# Tuning a minibinder against a Hyphomicrobiales LysR family regulator

The starting design is a 69-residue minibinder whose two helices lie against a largely helical LysR family transcriptional regulator from Hyphomicrobiales. All structures and binding effects here come from computation, not measurement.

Target sequence: MAALVQTLAVAEHLNFRHAANALGIAQSSVSARVKALEEDLGILLFERHARGVRLTEAGRHFIEQVATGIDQLDHAVRTAGMAGCASASMP

Starting binder: SSKRKEKRYRALQREFRDLIEEFFDRAIEAIRESSDSDDAPDVIREIAEALVEAGRHFDELLEEFFRRN

The interface is mostly hydrophobic. Binder F16, F23 and F58 cover a stretch of target helix from V66 to V77, while binder F65 sits among target L41, I43, H61 and F62. Polar contacts include a salt bridge from binder R8 to target D40. Each mutant is built on, and compared with, the baseline, meaning the leading design at that point. Mutations always refer to the binder.

## 1. S37R and A50S

Neither S37, in the binder's loop, nor A50, in helix 2, has a steady target contact. What this pair does, basically, is reduce predicted binding. The mutant cannot be placed reliably on the target, and the original contacts don't explain why.

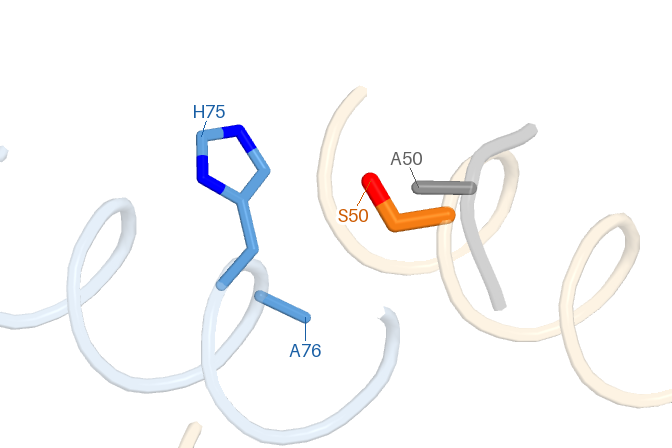
A50S near target H75 and A76, with the old side chain in gray, the new one in orange and target residues in blue. Dashes in these pictures mark polar contacts in a single prediction; only those that persist from model to model count as bonds in the text.

## 2. L19I and A50S

L19, in helix 1, rests against target I70, while A50 has no regular partner. This variant of the binder gains predicted affinity and becomes the baseline. I19 now meets target L4, and S50 grazes target Q72 and A76. Isoleucine branches closer to the backbone, which may suit the surface by L4, though neither mutation is tested alone.

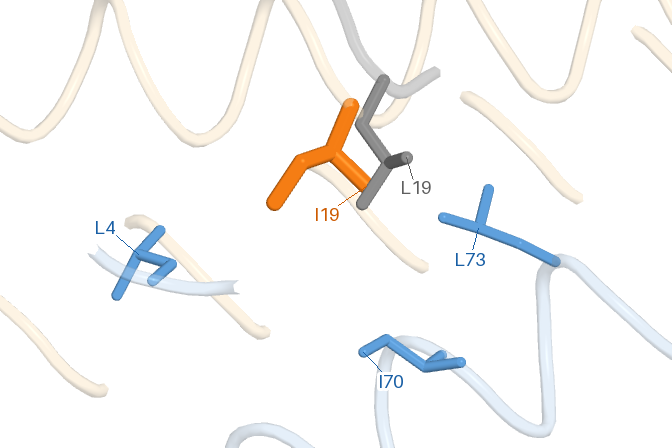
L19I with target L4, I70 and L73.

## 3. S34A and A54G

Loop residue S34 touches target G84, and A54, in helix 2, touches target L73. The variant shows poorer predicted binding, with no dependable bound structure. Glycine removes a contacting methyl group and tends to loosen helices, a plausible cost, but losing the serine hydroxyl could matter too.

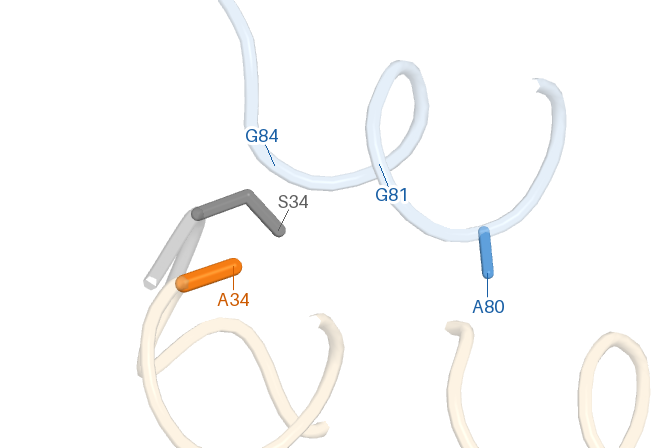
S34A with target A80, G81 and G84.

## 4. S37R and F58L

S37 makes no lasting contact, whereas F58, in helix 2, lies over target V66 and G69. Together these mutations cut predicted binding sharply and leave the binder's placement uncertain. A glycine leaves open space on a helix surface, which a ring may fill better than leucine does. S37R could share the blame.

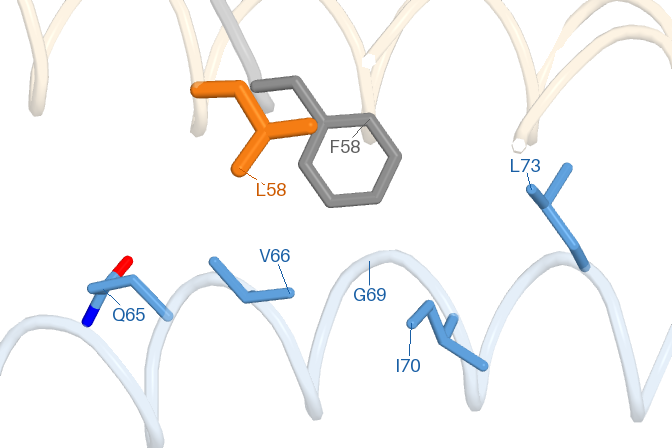
F58L with target Q65, V66, G69, I70 and L73.

## 5. F23K and A27T

In helix 1, F23 spans target L73, D74 and V77, and A27 also touches V77. The mutant is predicted to lose a great deal of affinity, and no convincing complex emerges. Lysine could in principle pair with D74, but it probably replaces the ring's nonpolar surface poorly. Threonine is also less comfortable in a helix than alanine.

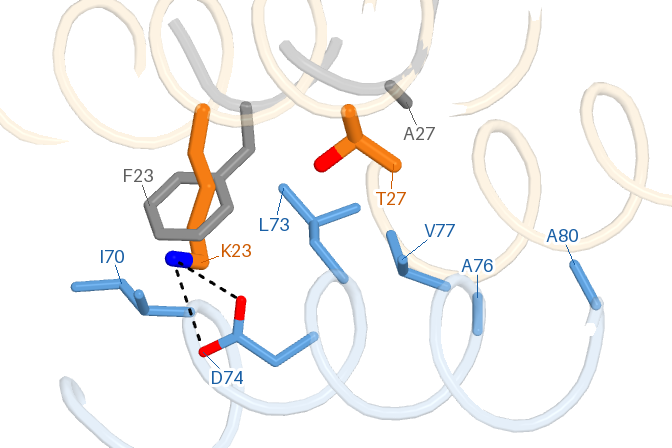
F23K and A27T with target L73, D74, V77 and A80.

## 6. F16R and F65V

F16, in helix 1, contacts target L4 and V66, and F65, in helix 2, fills the patch of target L41, I43, H61 and F62. This variant shows much poorer modelled binding and has no trustworthy position. Charging one hydrophobic site while shrinking the side chain at another likely weakens both, in unknown proportions.

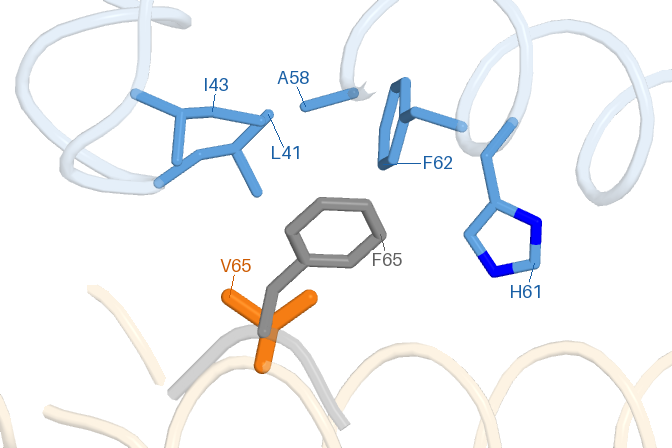
F65V laid onto the earlier design's pose, with target L41, I43, A58, H61 and F62.

## 7. F23Y and F58L

F23 covers target L73, D74 and V77, and F58 covers target V66 and G69. What these mutations do, basically, is lower predicted binding a long way, leaving the complex unresolved. Tyrosine keeps the ring but adds a hydroxyl that needs room and a partner. Still, F58L also features in mutant 4, so it may be responsible without any help from tyrosine.

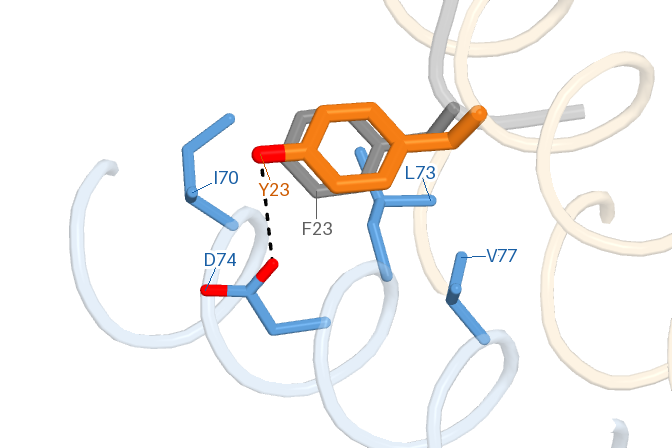
F23Y with target I70, L73, D74 and V77.

## 8. F23I and F65L

These rings sit far apart, F23 by target L73 and V77 and F65 by target L41 and F62. The binder loses much of its computed affinity, along with any well-defined placement. Both replacements are hydrophobic, which suggests that at least one site also needs the size or flat shape of phenylalanine.

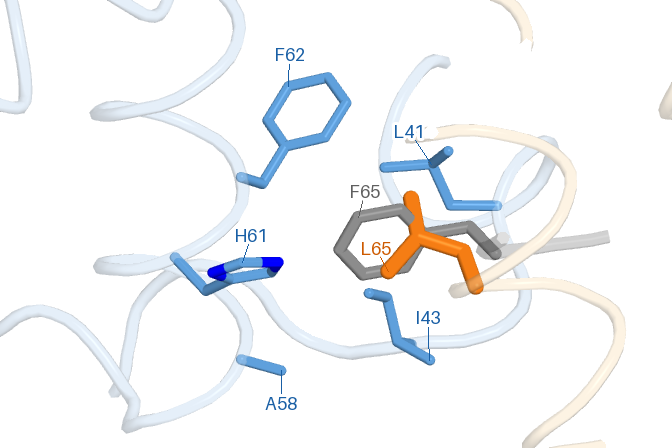
F65L with target L41, I43, A58, H61 and F62.

## 9. E64M and F65R

In helix 2, E64 hydrogen-bonds to target H61, and F65 occupies the nonpolar patch beside it. The variant shows far poorer predicted binding, and its position is unclear. Methionine cannot reproduce the glutamate's hydrogen bond, and arginine brings a charge to a greasy site. As with valine and leucine at 65, losing the ring may be the common problem.

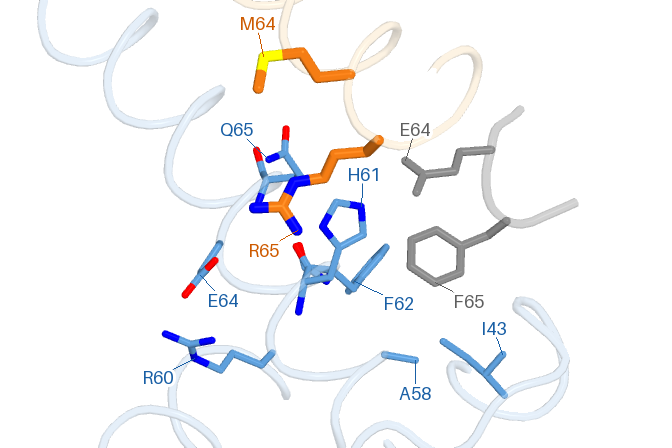
F65R and E64M laid onto the earlier design's pose, with target I43, H61, F62 and Q65.

## 10. F16W and A54G

F16 leans on target L4 and V66, and A54 on target L73. The predicted effect is a large drop in binding, with no reliable arrangement of the two chains. Tryptophan may be too bulky for a site that suits phenylalanine. The drop exceeds that of mutant 3, which shares A54G, but that mutant carries its own second change.

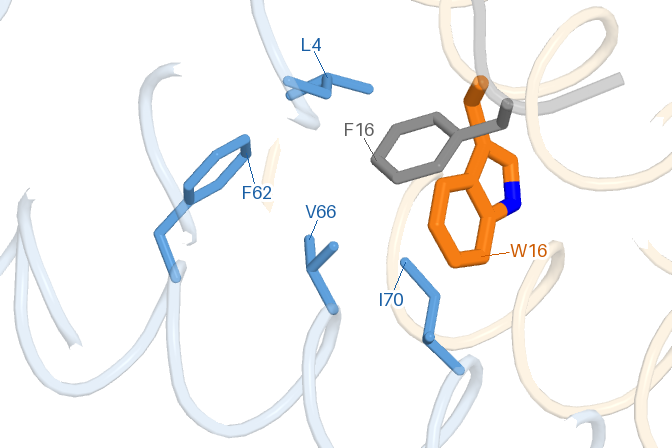
F16W with target L4, F62, V66 and I70.

## 11. A11R and L12V

In helix 1, A11 has no steady partner, while L12 touches target L37 and D40. This variant of the binder gains a great deal of predicted affinity and becomes the baseline.

R11 forms a salt bridge with target D40, as binder R8 loses its own. V12 keeps the leucine's contacts and adds target L41. Elsewhere, binder F16 reaches target F62 and binder F65 reaches target A58. Position 11 may offer a better approach to the aspartate, and the smaller valine may let the helix settle closer, but their contributions can't be separated.

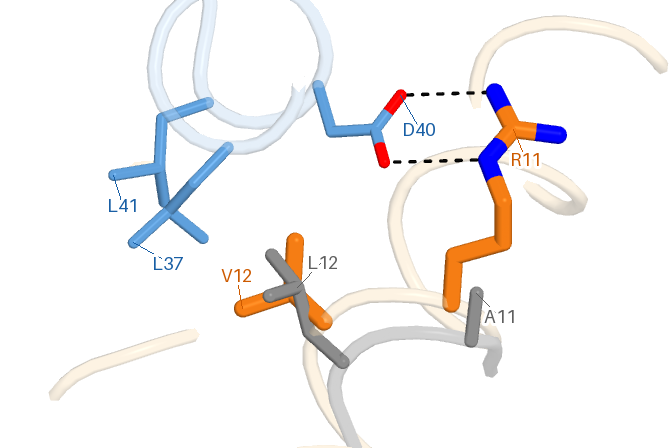
L12V and A11R with target L37, D40 and L41.

## 12. R8Q and A27R

R8, early in helix 1, still lies against target D40 and hydrogen-bonds to its backbone, while A27 touches target V77. The variant shows much poorer predicted binding and no credible docked position. Glutamine may be too short to keep the hydrogen bond. Arginine, like threonine before it, might also crowd a spot that fits alanine.

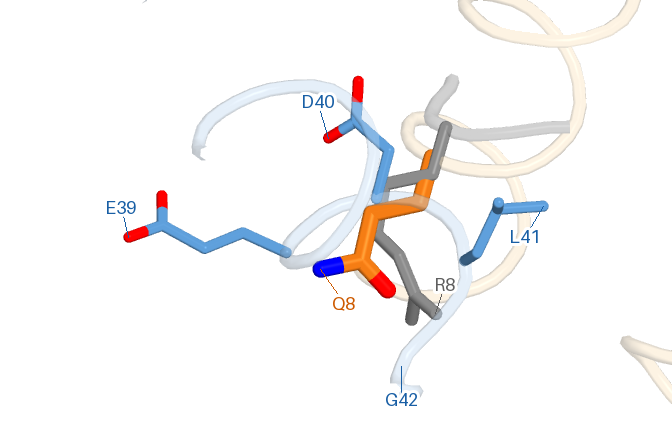
R8Q with target E39, D40, L41 and G42.

## 13. F16Y and F23V

In this baseline, F16 contacts target L4, F62 and V66, and F23 contacts target I70, L73, D74 and V77. What the pair does, basically, is weaken computed binding severely, leaving the fit undetermined. Tyrosine would add a hydroxyl among nonpolar residues, and valine would cover much less surface. A close fit to phenylalanine would account for every replacement tried at these positions, though all come with a second mutation.

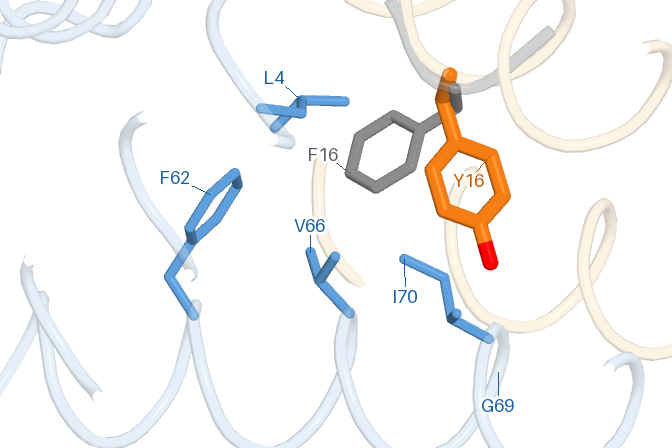
F16Y with target L4, F62, V66, G69 and I70.

## 14. R11E and L61F

R11 holds the salt bridge to target D40, and L61, in helix 2, sits against target F62 and Q65. The binder is predicted to lose affinity heavily and cannot be positioned with confidence. Glutamate would face a like charge at D40, so repulsion is a likely contributor. The larger ring at 61 may add crowding.

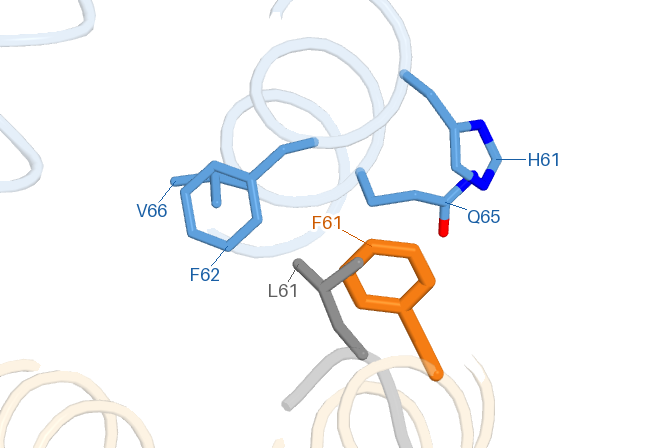
L61F with target H61, F62, Q65 and V66.

## 15. A30E and D39N

A30, in helix 1, touches target A80, and loop residue D39 has no consistent contact. The variant shows essentially unchanged predicted binding, so the baseline stays. E30 reaches target A80 and G81, while N39 just brushes target A83. This edge is probably exposed enough to accept polar changes without rewarding them.

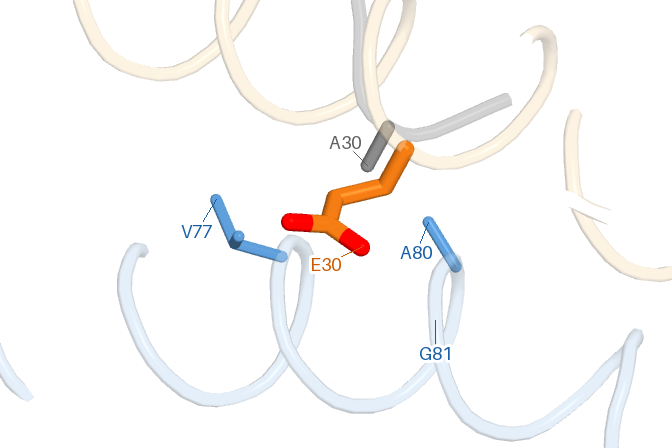
A30E with target V77, A80 and G81.

## 16. E15Q and I47V

E15, in helix 1, lies against target A2, A3 and L4 and hydrogen-bonds to the backbone of A3 and L4. I47, in helix 2, touches target A80. What this pair does, basically, is boost predicted binding, making it the new baseline.

Q15 keeps the backbone hydrogen bonds, so they appear not to need a charge. V47 only skims target A76 and A80, and binder F58 picks up target L73. A neutral amide may be cheaper to bury, or the smaller valine may let helix 2 sit closer.

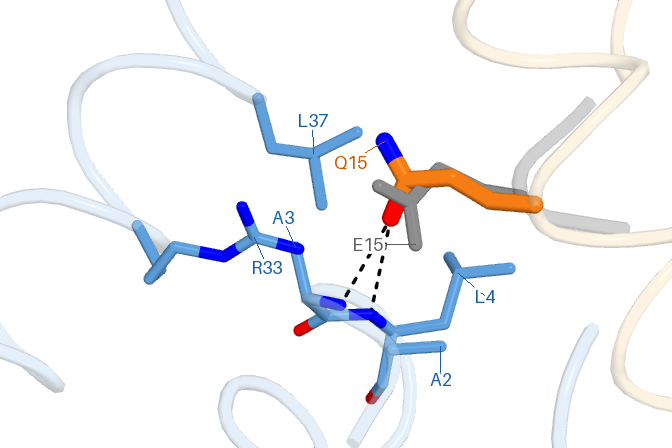
E15Q with target A2, A3, L4, R33 and L37.

## 17. S37R and L61F

S37 has no steady contact in the loop, and L61 rests on target F62 and Q65. This variant of the binder loses a large share of its predicted affinity and is not kept.

R37 finds no steady partner, and F61 touches the same residues as leucine did. Binder F65 gains target L41, but binder V12 loses target L37, binder F58 loses target L73, and binder E64 loses its hydrogen bond to target H61. The ring may wedge the binder out of position, which would also fit mutant 14. However, every mutant containing S37R also fares worse, so the cause remains open.

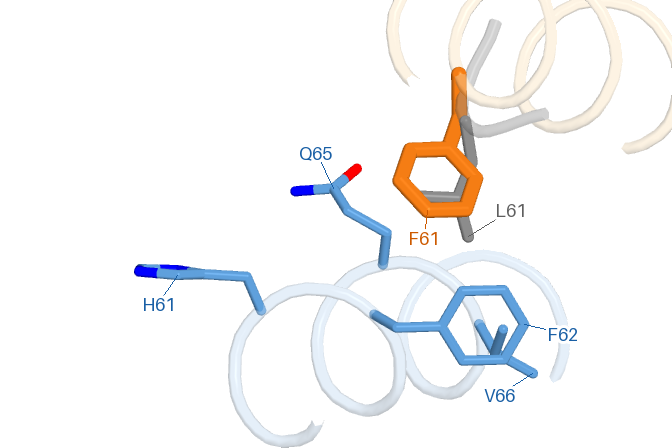
L61F with target H61, F62, Q65 and V66.

## The resulting design

Mutant 16 is the best overall, carrying A11R, L12V, E15Q, L19I, I47V and A50S. It is predicted to bind far better than the starting design, with a confidently modelled interface.

Final binder: SSKRKEKRYRRVQRQFRDIIEEFFDRAIEAIRESSDSDDAPDVIREVAESLVEAGRHFDELLEEFFRRN

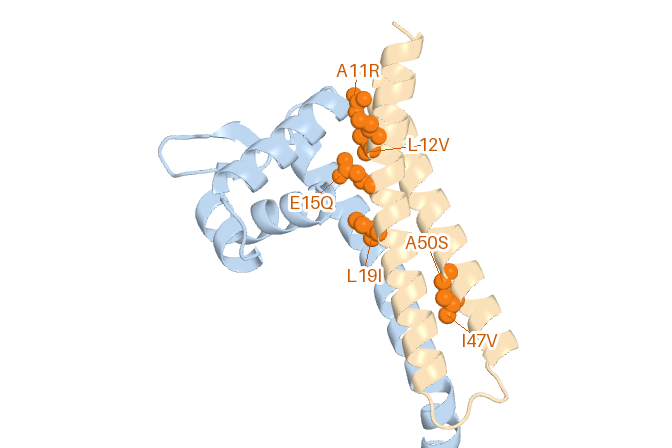
The final complex, with the target in pale blue, the binder in pale orange and side chains that differ from the start as orange spheres.

## What this target wants

The predictions favor phenylalanine at binder positions 16, 23, 58 and 65, covering the hydrophobic surface that includes target L4, I43, F62, V66, L73 and V77. Around those rings they favor aliphatic side chains: valine at 12 and 47, isoleucine at 19, leucine at 61 and alanine at 27 and 54.

Among the binder's polar residues, the models favor R8 and R11 facing target D40, Q15 against the backbone of target A3 and L4, and E64 beside target H61. The final model also has binder R26 paired with target D74 and binder H57 hydrogen-bonded to target Q65, though neither is tested by mutation.

The predictions argue against resizing the core rings or making them polar, placing a negative charge opposite target D40, and using glycine at binder position 54, phenylalanine at 61 or arginine at 37. Binder positions 30 and 39 look tolerant. Since all the mutations come in pairs, each single-position preference is an inference.